Shaping a minibinder against UPF0178 protein SAOUHSC_00689

The starting design is a 75-residue, three-helix minibinder that lays its first two helices against the target, UPF0178 protein SAOUHSC_00689. Helix 1 supplies mostly charged contacts, and helix 2 mostly hydrophobic ones. Every structure and outcome here is computed, and none rests on a binding measurement.

Target sequence: MTHIIIDGDACPVVDSIIDLTTETGIFVTIIRSFSHFSNQLYPPHVSTLYVDDGPDAVDYKIVQLSTKDDIVVTQDYGLASLLVDKVLIVMHHNGKIYNSKNIQQLLDKRYMNAQIRKQGGRHKGPPPFTKQDQKVFEQSLLKVIHRIKELD

Starting binder sequence: GRELTEEEREERRWRRRQREIAFDVYADQYIEEKRRRGEPVDMLEAIREFIRIYLFPNPETRELRRDVEEEARRQ

This is the structural model for those sequences.
Amino acid sequence: MTHIIIDGDACPVVDSIIDLTTETGIFVTIIRSFSHFSNQLYPPHVSTLYVDDGPDAVDYKIVQLSTKDDIVVTQDYGLASLLVDKVLIVMHHNGKIYNSKNIQQLLDKRYMNAQIRKQGGRHKGPPPFTKQDQKVFEQSLLKVIHRIKELD
Amino acid sequence: GRELTEEEREERRWRRRQREIAFDVYADQYIEEKRRRGEPVDMLEAIREFIRIYLFPNPETRELRRDVEEEARRQ
């Protein structure tokens, strides 16, 4: 059975995931550290799992729980690199779907850019997450859901 | 107690940034070692080895993690 597994402490598209998976047969597992406990009620297809506090505890639990039938949503390409050969789909909250090939290309490009930045570089943080970014993610997730349901 | 404070969000962004810089430090070392040995570079192998140091603590790699993180903070 397919679960979407997410870092509840980091993911900006939790509500979109919950809404789009309602009545699809796809379940959502939200992983949170205990320091971010919430009394929020979720629909029946959503579960929350709490882990001990620790800088990597949520990521470790994601790797531990996820299987070949699951979707993981993460912005961490290091975590994504471990998961692309373990789970069904790894998605970024910007709608990108990772695989071993495009992660390889991303990493090669990062190395080239890092060499250029050493010559006169600057550091950029990620851009702010926008309503348009949310819509792009939702469109990408809908395609994934549609494809999963066709395989039933 | 349901939302992260702005301070908590900033700390998480900073921590993520530091891990990305730490990977760049690790990657430089990995590439130099492969070049010295005449072996091909595989950046997917590099990132997988790097992230396992964080997710699966190991006494043998703990010192490597510390050294890489220290250098990353200097950048």
């Amino acid at each position: 059975m397919t679960h979407i597994i997410i870092d509840g402490d980091a993911c900006p598209v939790v509500d979109s995931i919950i809404d789009l998976t309602t009545e699809t047969g796809i379940f959502v597992t939200i992983i949170r550290s205990f320091s971010h406990f919430s009394n929020q009620l979720y629909p029946p297809h959503v579960s929350t799992l709490y882990v001990d506090d620790g800088p990597d505890a949520v990521d470790y639990k994601i790797v531990q729980l996820s299987t070949k039938d699951d979707i993981v949503v993460t912005q961490d390409y290091g975590l994504a690199s471990l998961l692309v050969d373990k789970v069904l789909i790894v998605m970024h909250h910007n709608g990108k779907i990772y695989n071993s090939k495009n992660i390889q290309q991303l990493l090669d490009k990062r190395y080239m850019n890092a060499q250029i930045r050493k010559q006169g570089g600057r550091h950029k943080g990620p851009p702010p997450f926008t309503k348009q970014d949310q819509k792009v993610f939702e469109q990408s997730l809908l395609k994934v859901i549609h494809r999963i349901k066709e395989l039933d | 107690g349901r939302e992260l404070t702005e301070e908590e969000r900033e700390e998480r962004r900073w921590r993520r940034r530091q891990r990305e810089i730490a990977f760049d430090v690790y990657a430089d070392q990995y590439i130099e070692e492969k070049r010295r040995r005449g072996e091909p570079v595989d950046m997917l192998e590099a990132i997988r080895e790097f992230i396992r140091i964080y997710l699966f603590p190991n006494p043998e790699t703990r010192e490597l993690r510390r050294d890489v993180e220290e250098e990353a903070r200097r950048q």

Each design makes replacements in the running best, which is initially this starting binder.

What follows from combining R17K, R52A, L55Y and R65Y? Binder R17, R52 and L55 rest against target H123, L82 and D59 respectively, and R65 forms a salt bridge with target D56.

Prediction: The design is a poorer predicted binder and is dropped. It docks differently, with K17 near target L88, L151 and D152 and the other new residues hardly engaged. No single replacement can be blamed.

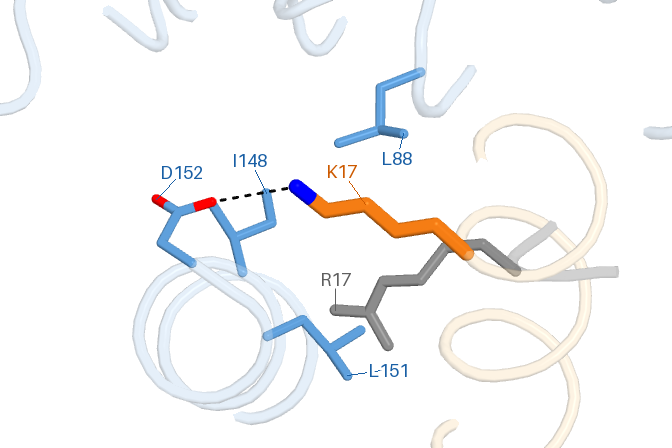
R17K near target L88, L151 and D152, with the old binder overlaid on the new pose (old side chain gray, new orange, target residues blue). Throughout, dashed lines are the polar contacts of just the one model drawn; the description keeps to bonds found in a majority of the models.

How do R12S, E20D, R48N and Y54H fare together? Binder R12 engages target D9 and H36, E20 meets target Y77, R48 holds target S81, L82 and D85, and Y54 lies against target D56.

Prediction: Predicted affinity falls, so the start is retained. D20 hydrogen-bonds to target Y77 and N48 to target S81, but the salt bridges to target D9 and D85 disappear, which may account for the decline.

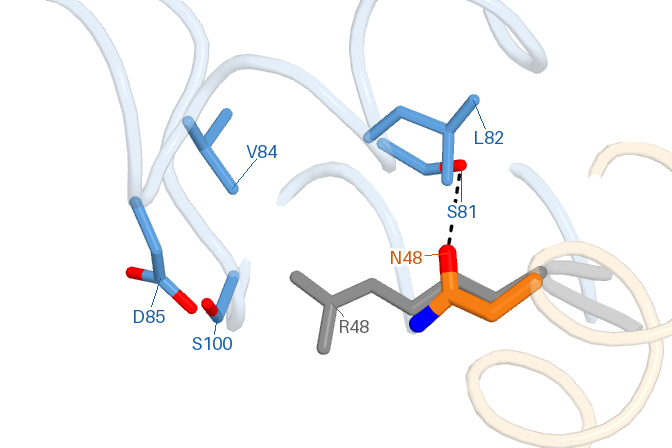
R48N with target S81, L82 and D85.

What does L55A do alone? This helix 2 leucine leans on target D59.

Prediction: The design is less likely to bind, by the model, and is discarded. Alanine makes no lasting contact, and binder F23 and R48 also lose packing. Leucine's bulk probably helps seat the helix.

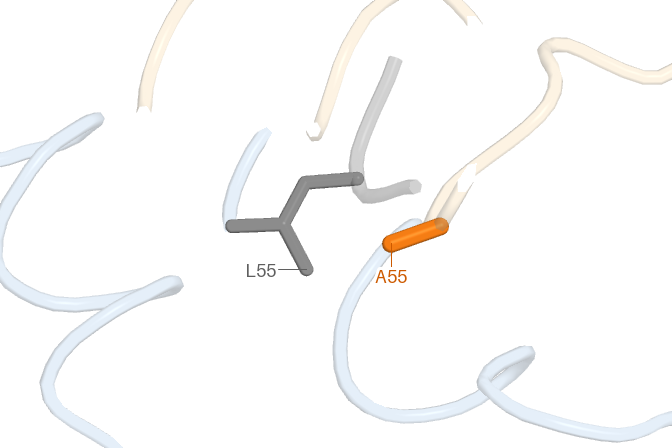
L55A, with the old binder overlaid on the new pose and no target residue close enough to draw.

What about F56V, in the loop after helix 2? The phenylalanine lies against target Y60.

Prediction: The replacement is predicted to be damaging, and F56 stays. Valine loses touch with target Y60, presumably because it lacks the reach and broad face of an aromatic ring.

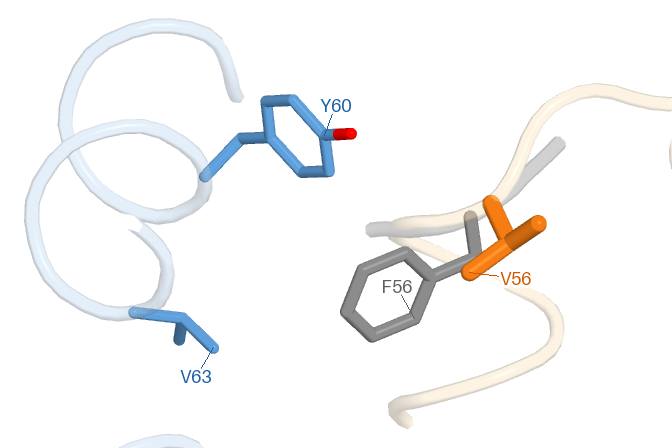
F56V with target Y60 and V63.

How does L4D affect the design? This leucine, in the binder's N-terminal loop, rests on target H36.

Prediction: Predicted affinity is about level, and the running best stands. Aspartate only grazes target D9 and H36, while binder R12 loses its salt bridge to target D9. The leucine's packing appears dispensable.

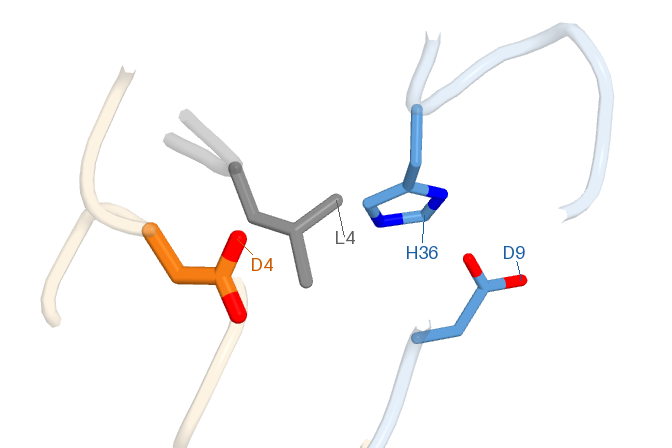
L4D with target D9 and H36.

What comes of I51M? The isoleucine on helix 2 covers target G78 and L82.

Prediction: Predicted affinity rises, and this becomes the running best. Methionine touches the same residues, so the contacts alone do not explain the gain. Its flexible, unbranched chain may fit better over the space a glycine leaves.

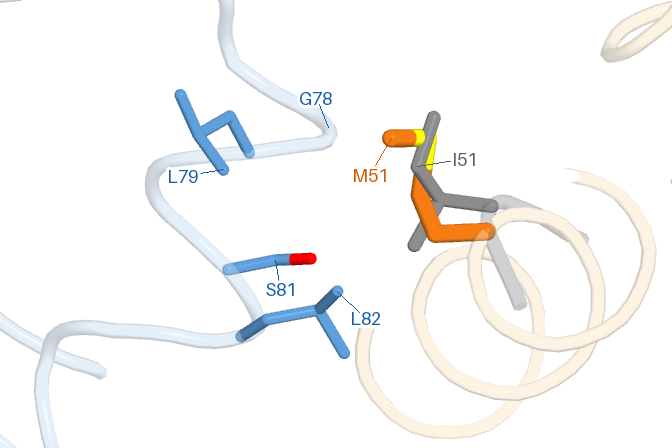
I51M with target G78, L79, S81 and L82.

With M51 in place, what does I47L do? One helical turn away, this isoleucine contacts target Y77, G78 and L107.

Prediction: The replacement is predicted to be tolerated but brings no gain, so it is not adopted here. Leucine adds target S81, while binder L44 trades that residue for target I103. Packing seems merely redistributed.

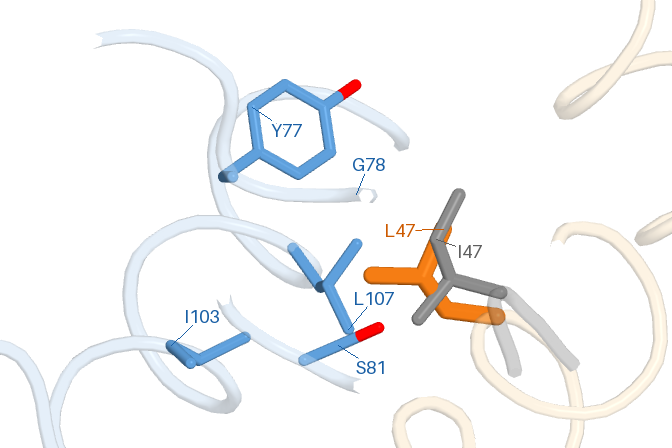
I47L among target Y77, G78, S81, I103 and L107.

How does Y54H fare by itself? In the running best, this helix 2 tyrosine only brushes target D56.

Prediction: The design is about as likely to bind, by the model, and Y54 stays. Histidine is just as loosely engaged, suggesting a peripheral position.

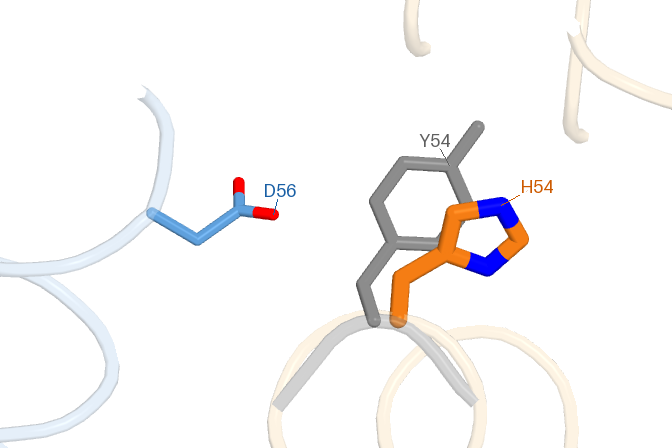
Y54H beside target D56.

What happens with E8Y, L44K, R48A and L55I? Binder E8 skims target H36, L44 sits on target S81 and S100, R48 engages target S81, L82 and D85, and L55 meets target D56 and D59.

Prediction: The design is far inferior by the score and is dropped. Y8 hydrogen-bonds to target D9, K44 takes over the salt bridge to target D85, and I55 moves to target Y60, while A48 scarcely reaches the target. The new contacts apparently cannot make up for the disturbance along helix 2, though the individual effects are not separated.

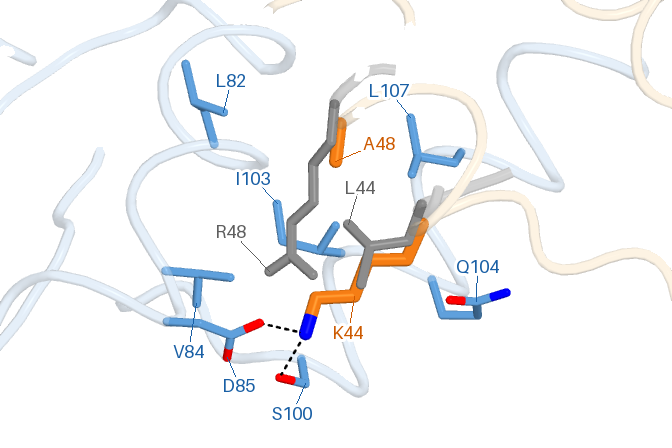
L44K and R48A with target L82, D85, S100 and L107.

What does a positive charge do in L55R? The leucine lies against the acidic target residues D56 and D59.

Prediction: Predicted affinity falls sharply, and L55 stays. Arginine finds no stable partner, the binder shifts, and binder R19 loses its salt bridge to target D76. Taken with L55A, this suggests that the site rewards leucine's fit, and that nearby acids do not guarantee a salt bridge.

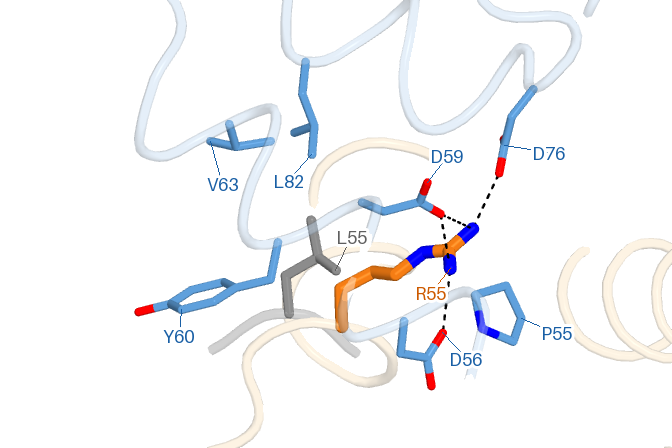
L55R with target D56, D59, Y60 and D76.

How does the set L4R, D24E, L44E and R48D perform? Binder L4 touches target H36, D24 pairs with target R110, L44 meets target S81 and S100, and R48 bridges to target D85.

Prediction: This is a much poorer predicted binder and is rejected. It cannot be placed reliably on the target, so its contacts are unknown. Repulsion between target D85 and the new acids at binder positions 44 and 48 is a plausible contributor.

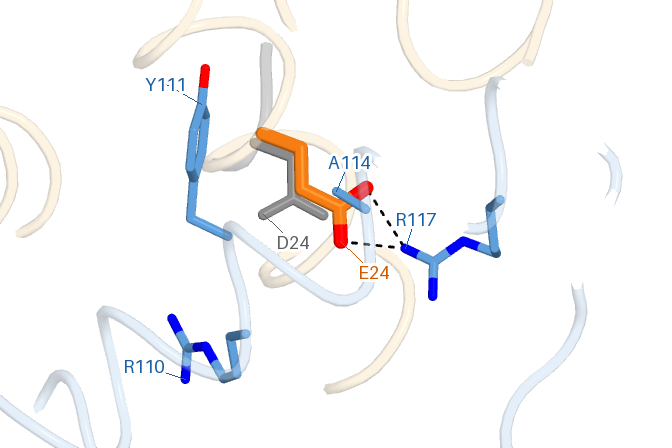
D24E with target R110, Y111, A114 and R117.

What is the effect of R12K? This helix 1 arginine lies against target D9 and hydrogen-bonds to its backbone.

Prediction: The two designs are about equal by the score, and R12 remains. Lysine keeps the packing without the hydrogen bond, so that bond probably contributes little.

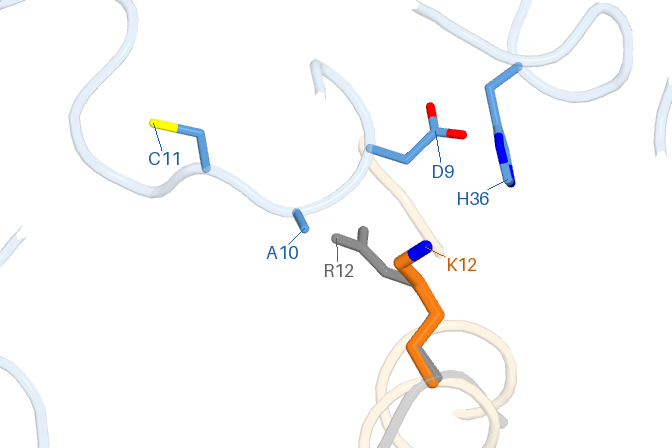
R12K with target D9, A10, C11 and H36.

What does R48N do on its own? The arginine hydrogen-bonds to the backbone of target S81, lies along target S81 and L82, and pairs with target D85.

Prediction: The design is less likely to bind, by the model, and R48 stays. Asparagine still hydrogen-bonds to target S81 and touches target L82, but the salt bridge is gone. Arginine's length and charge both seem useful here.

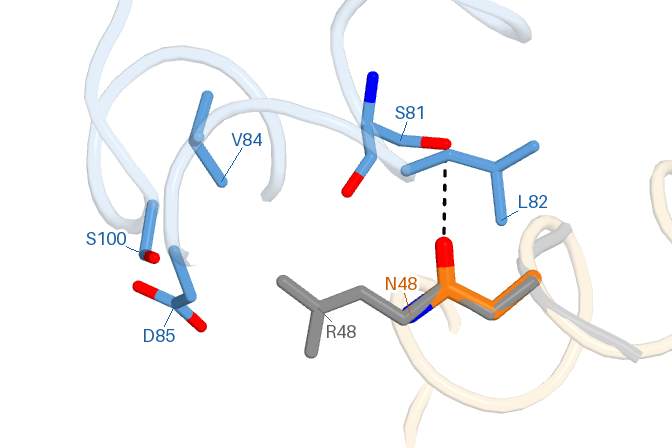
R48N beside target S81, L82, V84 and D85.

What results from L4N? The loop leucine still rests on target H36.

Prediction: The replacement is predicted to be advantageous and joins I51M in the running best. Asparagine hydrogen-bonds to the backbone of target G8 and C11, and binder R2 gains salt bridges to target D15 and D19. Unlike the aspartate tried earlier, an amide can donate hydrogen bonds and brings no negative charge near target D9, which may explain the difference.

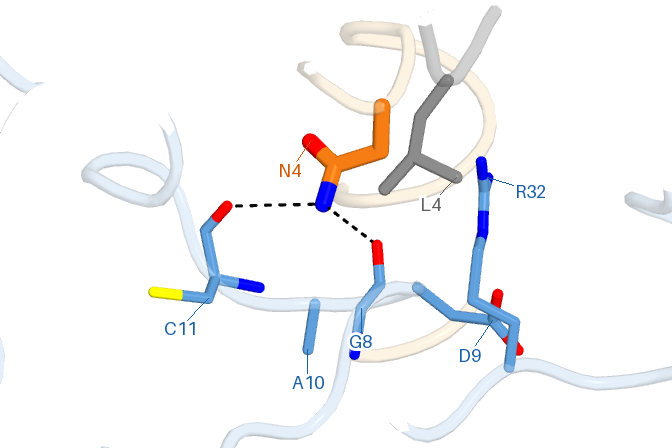
L4N with target G8, D9 and C11, the old binder overlaid on the new pose.

What do N4R, R9E, L44D and R48D do together? Binder N4 bonds to target G8 and C11, R9 lies on target A10 and P12, L44 touches target S81 and S100, and R48 pairs with target D85.

Prediction: Predicted affinity falls steeply, leaving the running best unchanged. No dependable bound arrangement emerges. Acids at binder positions 44 and 48 are again suspects, although the other replacements could also contribute.

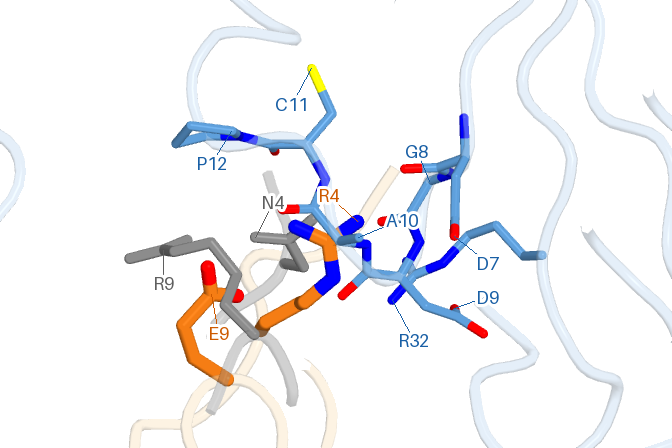
N4R and R9E near target G8, D9, A10, C11 and P12, with the variant overlaid on the earlier design's pose.

How do R2G, I21K, I47L and N58T work out? Binder R2 forms salt bridges with target D15 and D19, I47 contacts target G78 and L107, and neither I21 nor N58 has a consistent partner.

Prediction: The design is superior by the score, and all four replacements enter the running best. The backbones of binder G2 and G1 hydrogen-bond to target D15 and P12 respectively, and binder E3 leaves the like-charged target D15 to pair with target R32. L47 adds target Y77 and S81, K21 just skims target R110 and R122, and T58 stays unengaged. Glycine may let the N-terminal loop settle more closely, but its effect is not isolated.

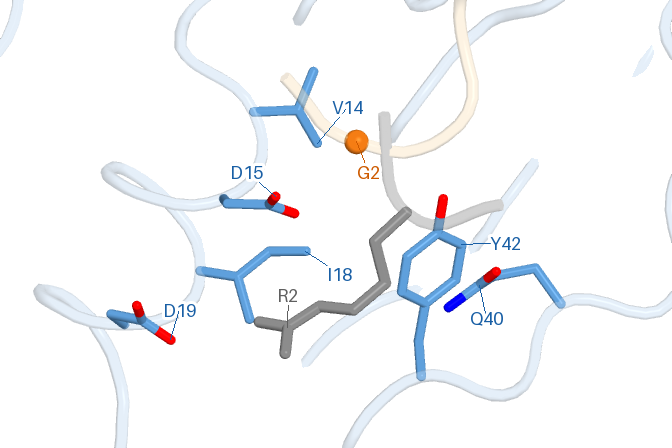
R2G with target D15, I18, D19, Q40 and Y42.

What does M43S change? This helix 2 methionine lies against target L107.

Prediction: The design is a poorer predicted binder, and M43 stays. Serine makes only glancing contact with target Q104 and L107, and binder G1 loses its bond to target P12. A small polar group probably covers the target leucine less well.

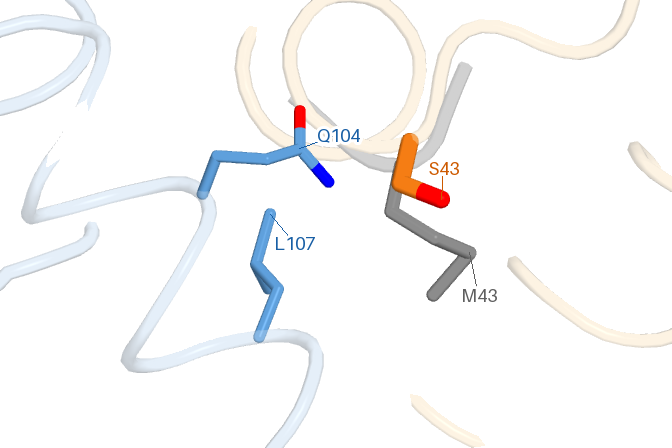
M43S with target Q104 and L107.

The best design overall carries R2G, L4N, I21K, I47L, I51M and N58T. It is a far better predicted binder than the start, and its interface is modelled with confidence.

Final binder sequence: GGENTEEEREERRWRRRQREKAFDVYADQYIEEKRRRGEPVDMLEALREFMRIYLFPTPETRELRRDVEEEARRQ

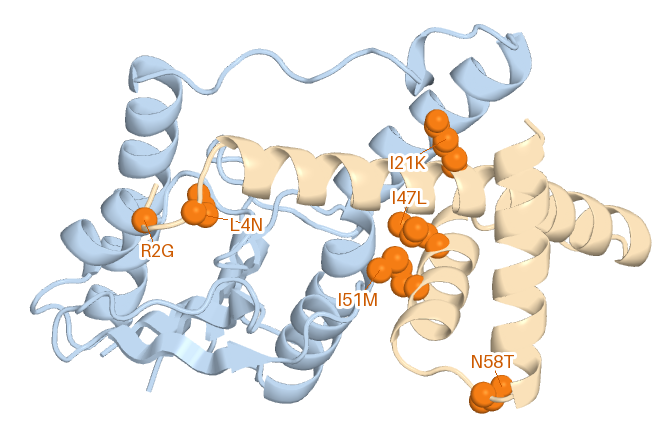
The whole final complex, with the target pale blue, the binder pale orange and side chains that differ from the start as orange spheres.

The predictions favor a substantial hydrophobic face along binder helix 2 and the following loop: methionine at 43 against target L107, leucine or isoleucine at 47, methionine at 51 over target G78 and L82, leucine at 55 beside target D59, and phenylalanine at 56 against target Y60. They also favor arginine at 48, reaching target D85, and asparagine at 4, bonding to the target backbone, possibly helped by glycine at 2. On helix 1, position 12 accepts arginine or lysine, while R19 pairs with target D59 and D76, and E20 and D24 with target R110, though these last three positions are not tested singly.

The predictions disfavor shrinking binder positions 43, 48, 55 or 56 and placing arginine at 55. On the evidence of combined replacements only, acids at binder positions 44 and 48, near target D85, are also best avoided.